# Side-chain swaps in a nanobody against a peptidase domain protein

The target is a peptidase S24/S26A/S26B/S26C domain-containing protein from Pseudomonadota.

Target sequence: MINVGSDHVLIDRMLVAEPSRTVIISIKGDSMMDAGLIDGDNIVVKREEIYKSGDIVVAIVDGDFTVKYLAKDAQGFYLKPGNQAYDDIRAKQEMKIFGLVTGSFRVY

Starting nanobody, numbered sequentially along the chain rather than by an antibody scheme: EVQLVESGGGLVQTGDSLRLSCAASGSISSSYPVAWFRQAPGKQRELVARVSSDGSTKYADFAKVRFTISRDTAKQTVYLQMSSLRPEDTAVYYCAVPDRYYTYWGQGTQVTVSS

A model of the two together, with the target as the first chain:
Amino acid sequence: MINVGSDHVLIDRMLVAEPSRTVIISIKGDSMMDAGLIDGDNIVVKREEIYKSGDIVVAIVDGDFTVKYLAKDAQGFYLKPGNQAYDDIRAKQEMKIFGLVTGSFRVY
Amino acid sequence: EVQLVESGGGLVQTGDSLRLSCAASGSISSSYPVAWFRQAPGKQRELVARVSSDGSTKYADFAKVRFTISRDTAKQTVYLQMSSLRPEDTAVYYCAVPDRYYTYWGQGTQVTVSS
């Protein structure tokens, strides 16, 4: 039972405002460490219809899932890592955005 | 797994040039991306330059004029040519190779530029 009569903020509401459109995914790797996301973090991913430059997204690039910043230039949308050691990513065939990263949490 | 060895650092005078080398070993692509970073005492590690797998390059603003990154694919070695060195270039220089999930780092090579 969720306590909704308290003056405390319910953390599950902060992280997952729309459960039917939201999934939690564990991430692997260090390509977003400048965004504060490290290996093993859980990210909260919400399905949206519209995404914009600067969003952190889960994307599918040529069949592979990845978490990156969404960026845009004159040639269109591409993915920018939050780690300067990695190259920007442009799809050779296809890029689909799976969802918007709206939060994260870390279990020790 | 990639193993990285930097070399070419040392003590030099203001205005001198140095060439740093990053040699990679292990089972890796001959065109893997490589970045040079540096870390001065009391400062955060910062990008100097990166060469992508397709050969394109990116430089930090402080490096755009004075430094050149290049690759010798036959030797699996990436170079950082540093010209017109200044005391503020004093730092430990690291090469880094992003693999699919993780960045592999060398041990670093010290560059010290005296007045």
């Amino acid at each position: 039972m969720i306590n909704v009569g308290s003056d405390h903020v319910l953390i599950d509401r902060m992280l997952v405002a729309e459960p039917s459109r939201t999934v939690i995914i564990s991430i692997k790797g260090d390509s977003m460490m400048d965004a504060g996301l490290i290996d093993g973090d859980n990210i909260v991913v919400k399905r949206e219809e519209i995404y914009k430059s600067g969003d952190i997204v889960v994307a599918i690039v040529d069949g592979d899932f990845t978490v990156k910043y969404l960026a845009k230039d004159a040639q269109g949308f591409y993915l920018k890592p939050g780690n300067q050691a990695y190259d920007d990513i442009r799809a050779k065939q296809e890029m689909k955005i799976f969802g918007l990263v709206t939060g994260s949490f870390r279990v020790y | 797994e990639v193993q990285l060895v930097e070399s070419g650092g040392g003590l030099v005078q203001t205005g001198d040039s140095l060439r740093l080398s990053c040699a990679a070993s292990g089972s890796i692509s001959s065109s893997y991306p490589v970045a040079w970073f540096r870390q001065a005492p009391g400062k955060q590690r910062e990008l100097v330059a990166r060469v992508s797998s397709d050969g394109s390059t990116k430089y930090a603003d402080f490096a755009k004029v004075r430094f050149t990154i290049s690759r010798d694919t036959a030797k699996q070695t990436v170079y950082l040519q540093m010209s017109s060195l200044r005391p503020e270039d004093t730092a430990v220089y690291y090469c880094a190779v992003p693999d699919r999930y993780y960045t592999y780092w060398g041990q670093g090579t010290q560059v010290t530029v005296s007045s």

Every structure here is a prediction, and every verdict on binding is computed from those structures rather than measured.

## Trial 1: Pro98 to Trp

Swapping Pro98 to Trp in the nanobody's CDR3 loop is predicted to destabilize the complex severely. In the starting design, the compact proline ring rests against Ala85 and Tyr86 of the target. With tryptophan, the nanobody can no longer be placed reliably, so there are no new contacts to inspect. The large indole probably needs more room than this spot offers. The starting design remains the current lead.

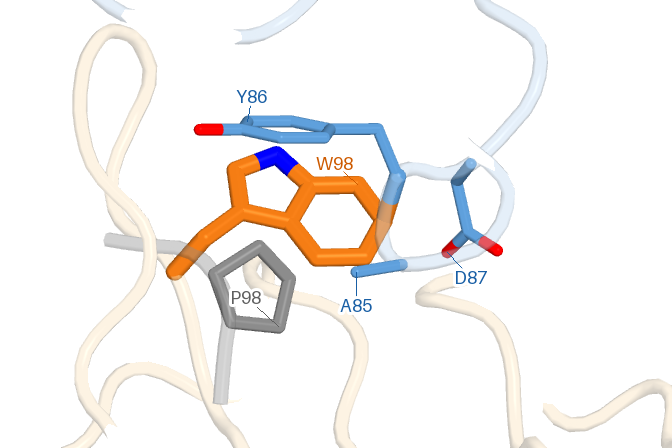
Pro98 to Trp beside target Ala85, Tyr86 and Asp87, with the old side chain in gray, the new one in orange and target residues in blue. The close-ups each come from a single predicted structure, whose polar contacts are dashed; the discussion ignores those that don't recur across predictions.

## Trial 2: Pro33 to Leu

With Pro33 changed to Leu in CDR1, the nanobody is predicted to bind more weakly. Proline only grazes the target's Asp87, whereas leucine lies against both Asp87 and Tyr86, so the added contact brings no benefit. Proline restricts backbone rotation, and its contribution may be to hold CDR1 in shape. The swap is dropped.

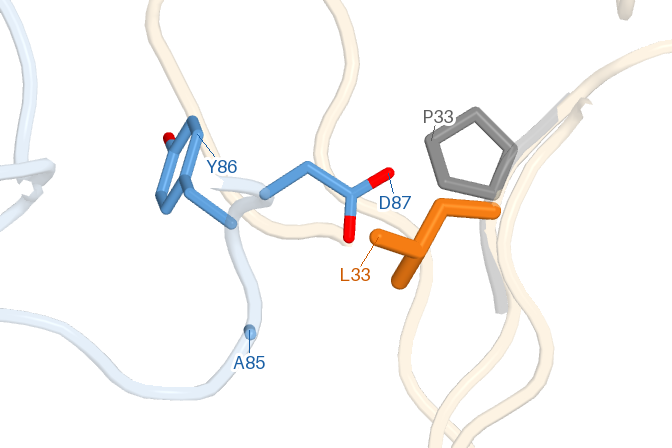
Pro33 to Leu, shown with Ala85, Tyr86 and Asp87 of the target.

## Trial 3: Tyr102 to Ile

Predicted affinity falls when Tyr102 of CDR3 is swapped to Ile. The tyrosine lies against target Lys28, Gly29 and Asp39, forms a hydrogen bond with Asp39, and uses its backbone for another with Tyr86. The isoleucine variant has no dependable binding geometry. Although isoleucine is hydrophobic, its branched shape is probably a poor substitute for a flat ring on this surface. The current lead keeps tyrosine.

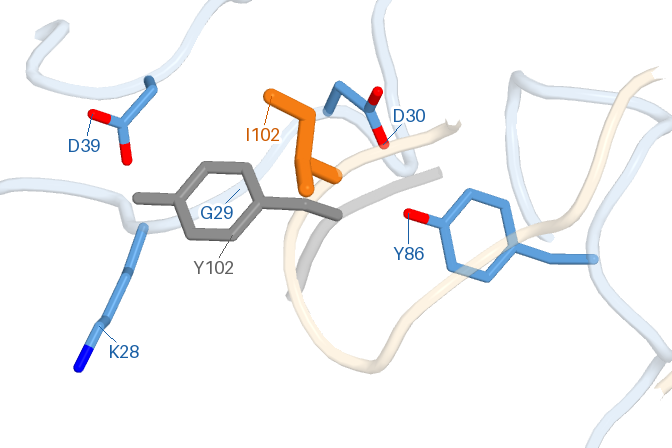
Tyr102 to Ile among target residues Lys28, Gly29, Asp30, Asp39 and Tyr86.

## Trial 4: Tyr102 to Gly

Changing the nanobody's Tyr102 to Gly also reduces predicted binding, and again leaves the arrangement of the complex uncertain. Glycine could in principle keep the backbone hydrogen bond to target Tyr86, but it has no side chain to cover Gly29 and Asp39. Its flexibility may also make CDR3 more costly to fix in one conformation. This variant is set aside.

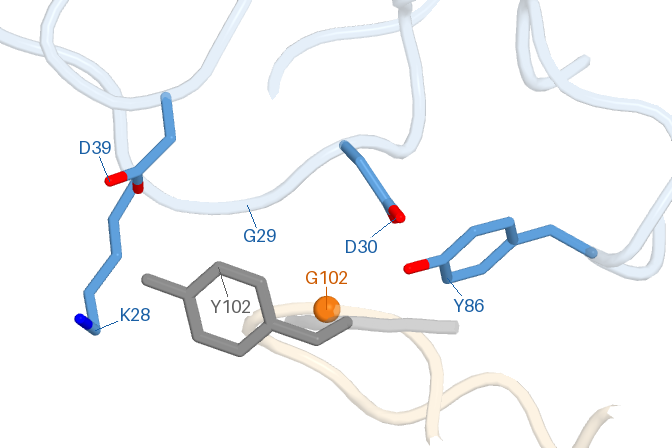
Tyr102 to Gly, with the target's Lys28, Gly29, Asp30, Asp39 and Tyr86 drawn nearby.

## Trial 5: Ala35 to Tyr and Tyr102 to Phe

Ala35 to Tyr in CDR1, combined with Tyr102 to Phe in CDR3, ranks far worse than the current lead. The small Ala35 just reaches the target's Ala85, and a tyrosine there could crowd the interface. Phenylalanine at 102 keeps the ring but lacks the hydroxyl that can bond to target Asp39. No trustworthy model of the complex emerges, and this trial alone cannot divide the loss between the swaps. Neither is kept.

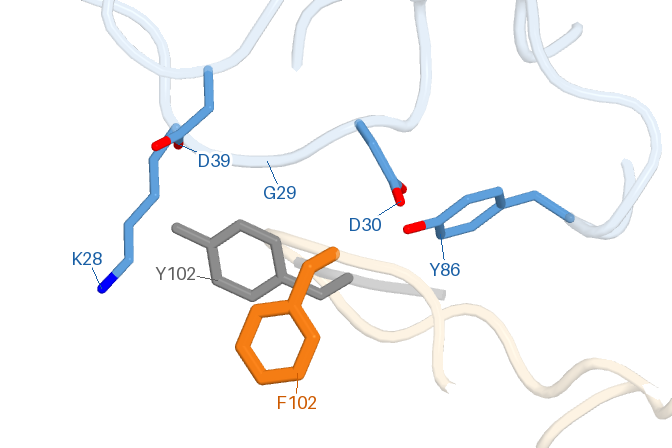
Tyr102 to Phe, with the variant laid onto the earlier design's pose near target Lys28, Gly29, Asp30, Asp39 and Tyr86.

## Trial 6: Tyr102 to Glu

The swap of Tyr102 to Glu in CDR3 is predicted to weaken binding greatly. Where tyrosine sets a neutral ring against the target, glutamate would bring a negative charge toward Asp39, with Asp30 also nearby. Repulsion on top of the lost ring is a plausible explanation, though the variant's position on the target is too uncertain to confirm it. The starting design still leads.

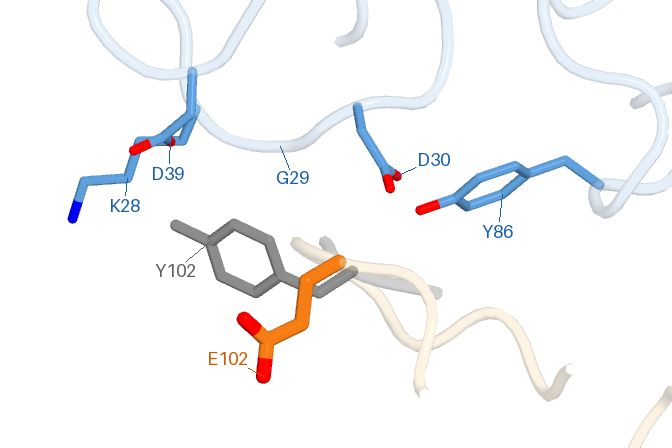
Tyr102 to Glu in the neighborhood of target Lys28, Gly29, Asp30, Asp39 and Tyr86.

## Trial 7: Tyr32 to Asn

When Tyr32 in CDR1 becomes Asn, the nanobody is predicted to bind more tightly. Neither side chain makes a lasting contact with the target, so direct contacts do not explain the gain. A smaller polar residue might let the loop settle differently, but that is conjecture. The Asn32 variant becomes the current lead.

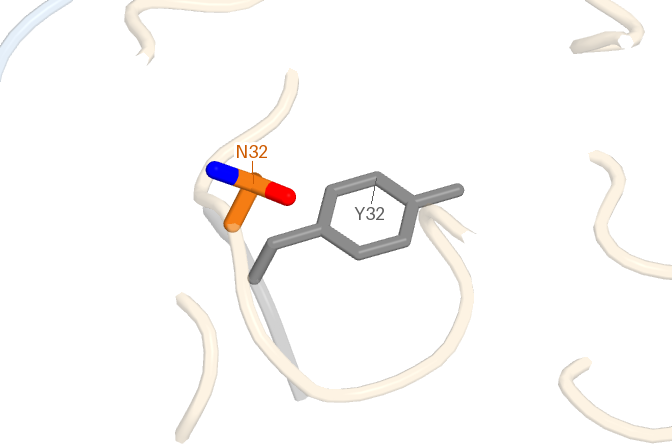
Tyr32 to Asn, with no target residue close enough to be drawn.

## Trial 8: Tyr102 to Asn and Thr103 to Ser

Predicted affinity falls steeply with the paired CDR3 swaps Tyr102 to Asn and Thr103 to Ser. In the current lead, Tyr102 covers target Gly29 and Asp39, while Thr103 bonds to Asp30 through both backbone and side chain, and to Asn83 as well. The variant cannot be positioned with any certainty. Serine keeps a hydroxyl, so the lost ring is the likelier cause, in line with the single swaps at 102, but the effects are not separated here. The pair is discarded.

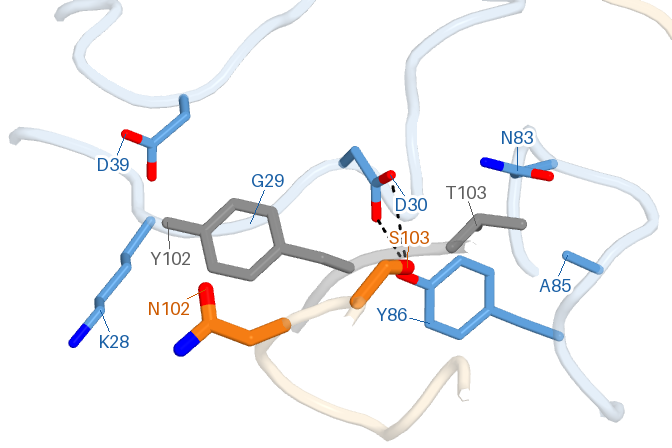
Tyr102 to Asn and Thr103 to Ser, shown with target Lys28, Gly29, Asp30, Asp39, Asn83, Ala85 and Tyr86.

## Trial 9: Thr103 to Tyr

Swapping Thr103 to Tyr in CDR3 is predicted to destabilize the complex badly. Threonine holds its hydroxyl close to the backbone, within reach of the target's Asp30 and Asn83. Tyrosine carries that group at the far end of a bulky ring, which probably both misplaces the hydroxyl and crowds the site. The modelling settles on no reliable complex, and the current lead retains threonine.

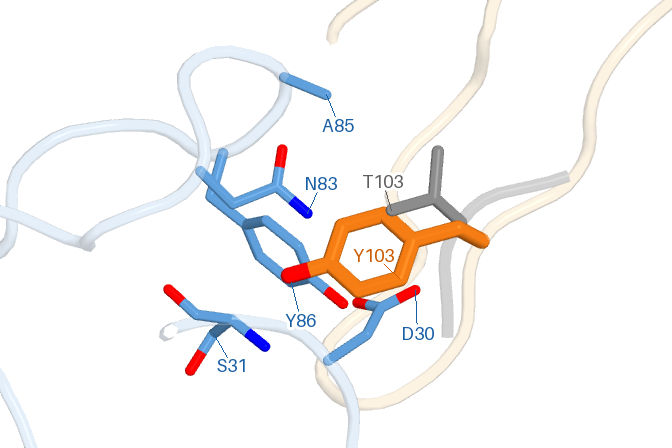
Thr103 to Tyr, with the variant laid onto the earlier design's pose beside target Asp30, Ser31, Asn83, Ala85 and Tyr86.

## Trial 10: Ser53 to Thr

Predicted binding is essentially unchanged by Ser53 to Thr in CDR2. Serine makes only glancing contact with target Asp87, while threonine forms hydrogen bonds to it through both backbone and side chain. Hydrogen bonds at a protein surface replace bonds to water, which may be why the new ones bring no clear gain. Serine stays.

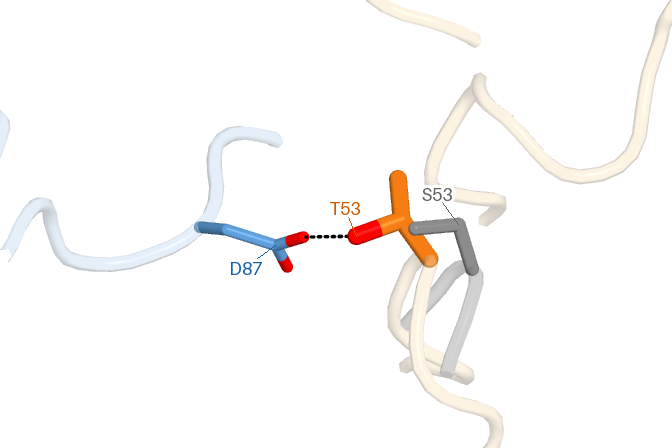
Ser53 to Thr next to the target's Asp87.

## Trial 11: Lys58 to Arg

A variant with Lys58 changed to Arg in CDR2 ranks about level with the current lead. The nanobody's lysine sits near another positive charge, the target's Lys80, whereas arginine has no persistent partner on the target. Ending that close approach makes little difference, perhaps because solvent already screens the two flexible side chains. The swap is not adopted.

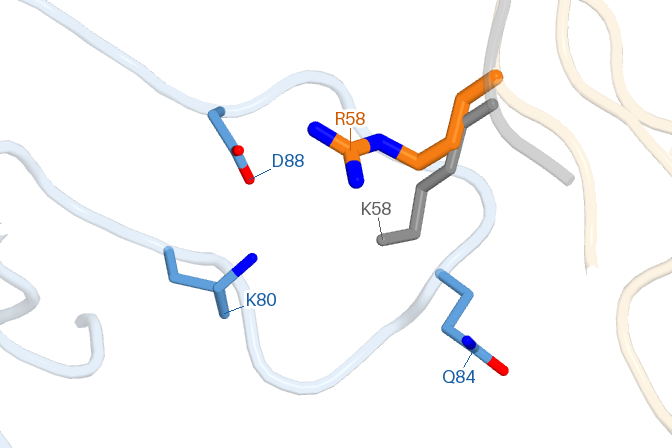
Lys58 to Arg, with target Lys80, Gln84 and Asp88 in view.

## Trial 12: Asp99 to Val

Predicted affinity rises with Asp99 to Val in CDR3. Neither residue is in regular contact with the target, so the effect seems indirect. Removing a negative charge may help on approach to a surface rich in aspartates, or valine may steady the loop. Elsewhere, the nanobody's Ser53 gains a backbone hydrogen bond to target Asp87, though a similar bond brought no gain in trial 10. Val99 joins Asn32 in the current lead.

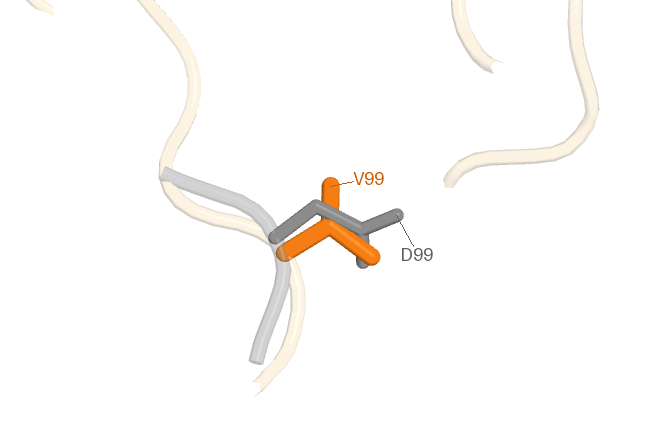
Asp99 to Val, where no target residue lies near enough to be shown.

## Trial 13: Pro33 to Lys

With Pro33 swapped to Lys in CDR1, the design is predicted to bind much more weakly. Proline in the current lead rests against target Asp87, and lysine does the same without forming a salt bridge, despite its opposite charge. The nanobody's Thr103 even adds a hydrogen bond to target Tyr86, so the contacts do not account for the loss. As with leucine, giving up proline's rigidity is a possible cause. Pro33 is retained.

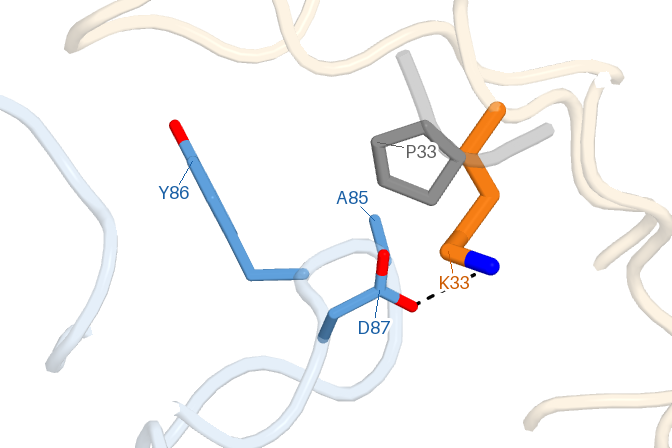
Pro33 to Lys alongside target Ala85, Tyr86 and Asp87.

## Trial 14: Pro98 to Ala and Thr103 to Ser

Together, Pro98 to Ala and Thr103 to Ser in CDR3 are predicted to stabilize the complex. Ala98 still meets target Tyr86, but it no longer reaches Ala85, and neither does the nanobody's Arg50. Ser103 preserves the hydrogen bonds to target Asp30 and Asn83, and now also nestles against Tyr86 and bonds to it through the backbone. Framework residue Trp105 comes into contact with the target's Met33.

The two smaller side chains may let CDR3 seat more closely, although neither swap can be credited alone. Both are carried into the current lead.

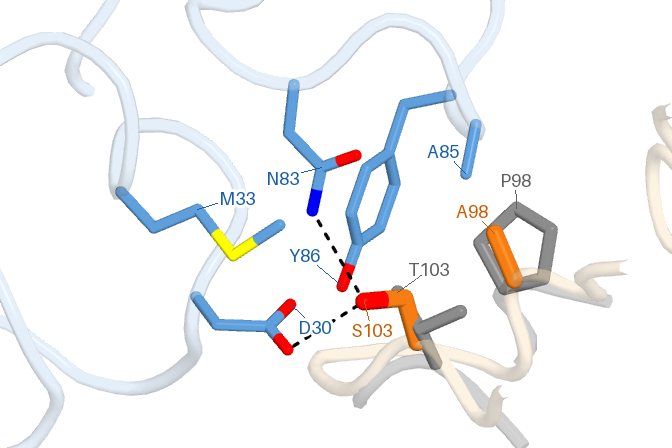
Thr103 to Ser and Pro98 to Ala, drawn with target Asp30, Met33, Asn83, Ala85 and Tyr86.

## Trial 15: Arg50 to His and Ser103 to Asp

Combining Arg50 to His in CDR2 with Ser103 to Asp in CDR3 sharply reduces predicted binding. Arg50 forms a salt bridge with target Asp87 and a hydrogen bond to the backbone of Gln84, and the shorter, mostly neutral histidine is unlikely to do both. Aspartate at 103 would put a negative charge where serine bonds to the target's Asp30. Either swap could be responsible, and the modelled complex is too uncertain to tell. The current lead stands.

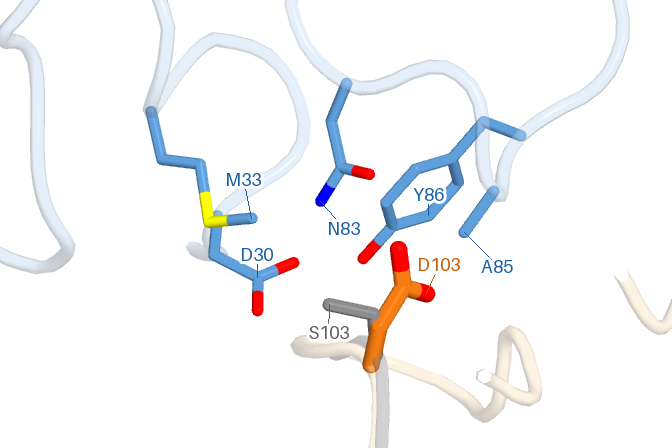
Ser103 to Asp, with the variant laid onto the earlier design's pose near target Asp30, Met33, Asn83, Ala85 and Tyr86.

## Trial 16: Tyr102 to Phe

On its own, Tyr102 to Phe in CDR3 leaves predicted affinity about the same. Phenylalanine loses the hydrogen bond to target Asp39, but still lies against Gly29 and Asp39 and keeps the backbone bond to Tyr86. The ring therefore appears to matter more than the hydroxyl. This also casts suspicion on Ala35 to Tyr in trial 5, although that pair was made in an earlier design. Tyrosine remains in place.

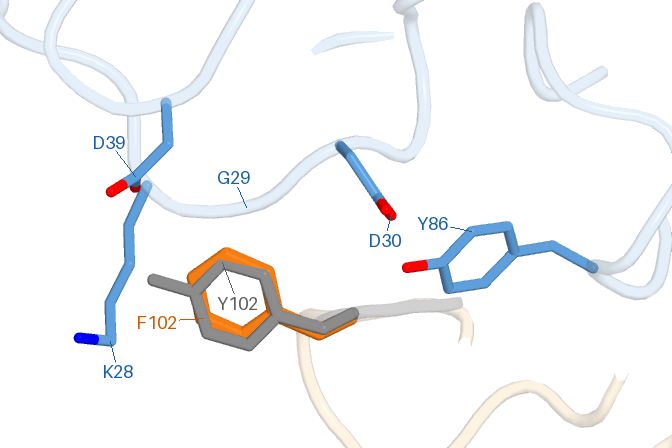
Tyr102 to Phe, surrounded by target Lys28, Gly29, Asp30, Asp39 and Tyr86.

## Trial 17: Ser103 to Ala

The CDR3 swap Ser103 to Ala ranks worse than the current lead. Alanine keeps the backbone hydrogen bonds to target Asp30 and Tyr86 and still touches Tyr86, but it has no hydroxyl to bond with Asp30 and Asn83. The nanobody's Trp105 also loses contact with target Met33. Small size alone seems insufficient here, since the hydroxyl appears to contribute too. Serine is kept.

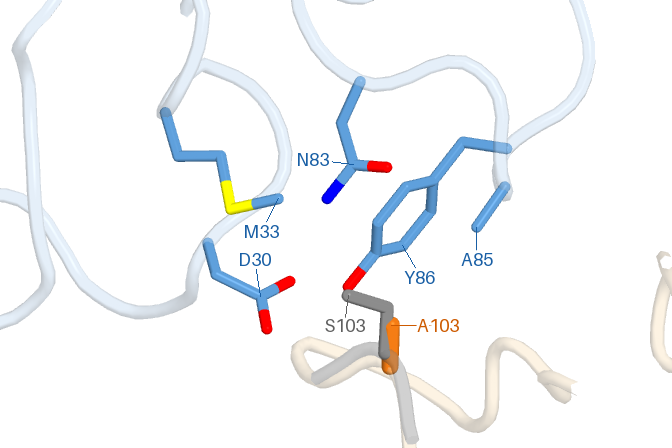
Ser103 to Ala, shown with the target's Asp30, Met33, Asn83, Ala85 and Tyr86.

## The resulting design

The best design overall comes from trial 14 and carries Tyr32 to Asn, Pro98 to Ala, Asp99 to Val and Thr103 to Ser. It ranks far better than the starting nanobody, and its interface is predicted with confidence.

Final sequence: EVQLVESGGGLVQTGDSLRLSCAASGSISSSNPVAWFRQAPGKQRELVARVSSDGSTKYADFAKVRFTISRDTAKQTVYLQMSSLRPEDTAVYYCAVAVRYYSYWGQGTQVTVSS

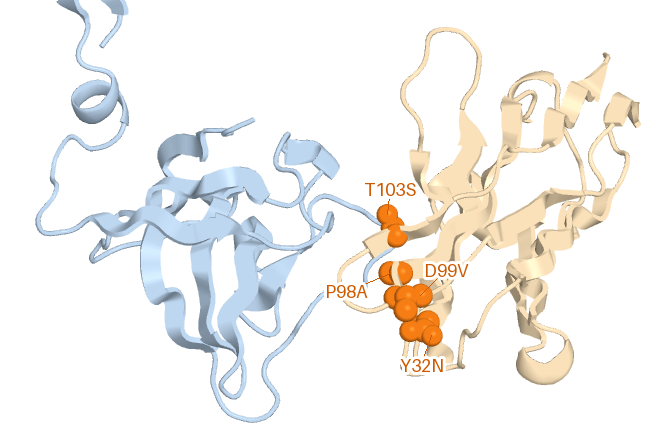
The whole final complex, with the target in pale blue, the nanobody in pale orange and side chains that differ from the start as orange spheres.

## What this target wants from a binder

The predictions favor a CDR3 that fits closely against the target's loops at Lys28 to Asp30 and Asn83 to Tyr86. Nanobody residues 101 to 103 supply backbone hydrogen bonds to target Asp30 and Tyr86, and Tyr101 lies against Lys28. Position 102 does best with an aromatic ring, Tyr or Phe, over target Gly29 and Asp39. Position 103 suits a small hydroxyl side chain that reaches target Asp30 and Asn83, and the best design pairs serine there with alanine at 98.

Around the target's Asp87, the favored design keeps Pro33, the Arg50 salt bridge, and hydrogen bonds from Ser52 and Ser53. Its framework adds Phe37 and Leu47 against target Gln84, and Trp105 against Met33. Of these nanobody residues, only Pro33 and Ser53 were swapped singly, so the case for the others rests mainly on modelled contacts. Asn32 and Val99 improve predicted binding without a direct hold on the target.

The predictions weigh against bulky rings at nanobody positions 98 and 103, and probably 35, against Leu or Lys in place of Pro33, and against losing the ring at 102. Acidic side chains facing the target's aspartates also appear unfavorable, as seen with Glu102 and, less certainly, Asp103.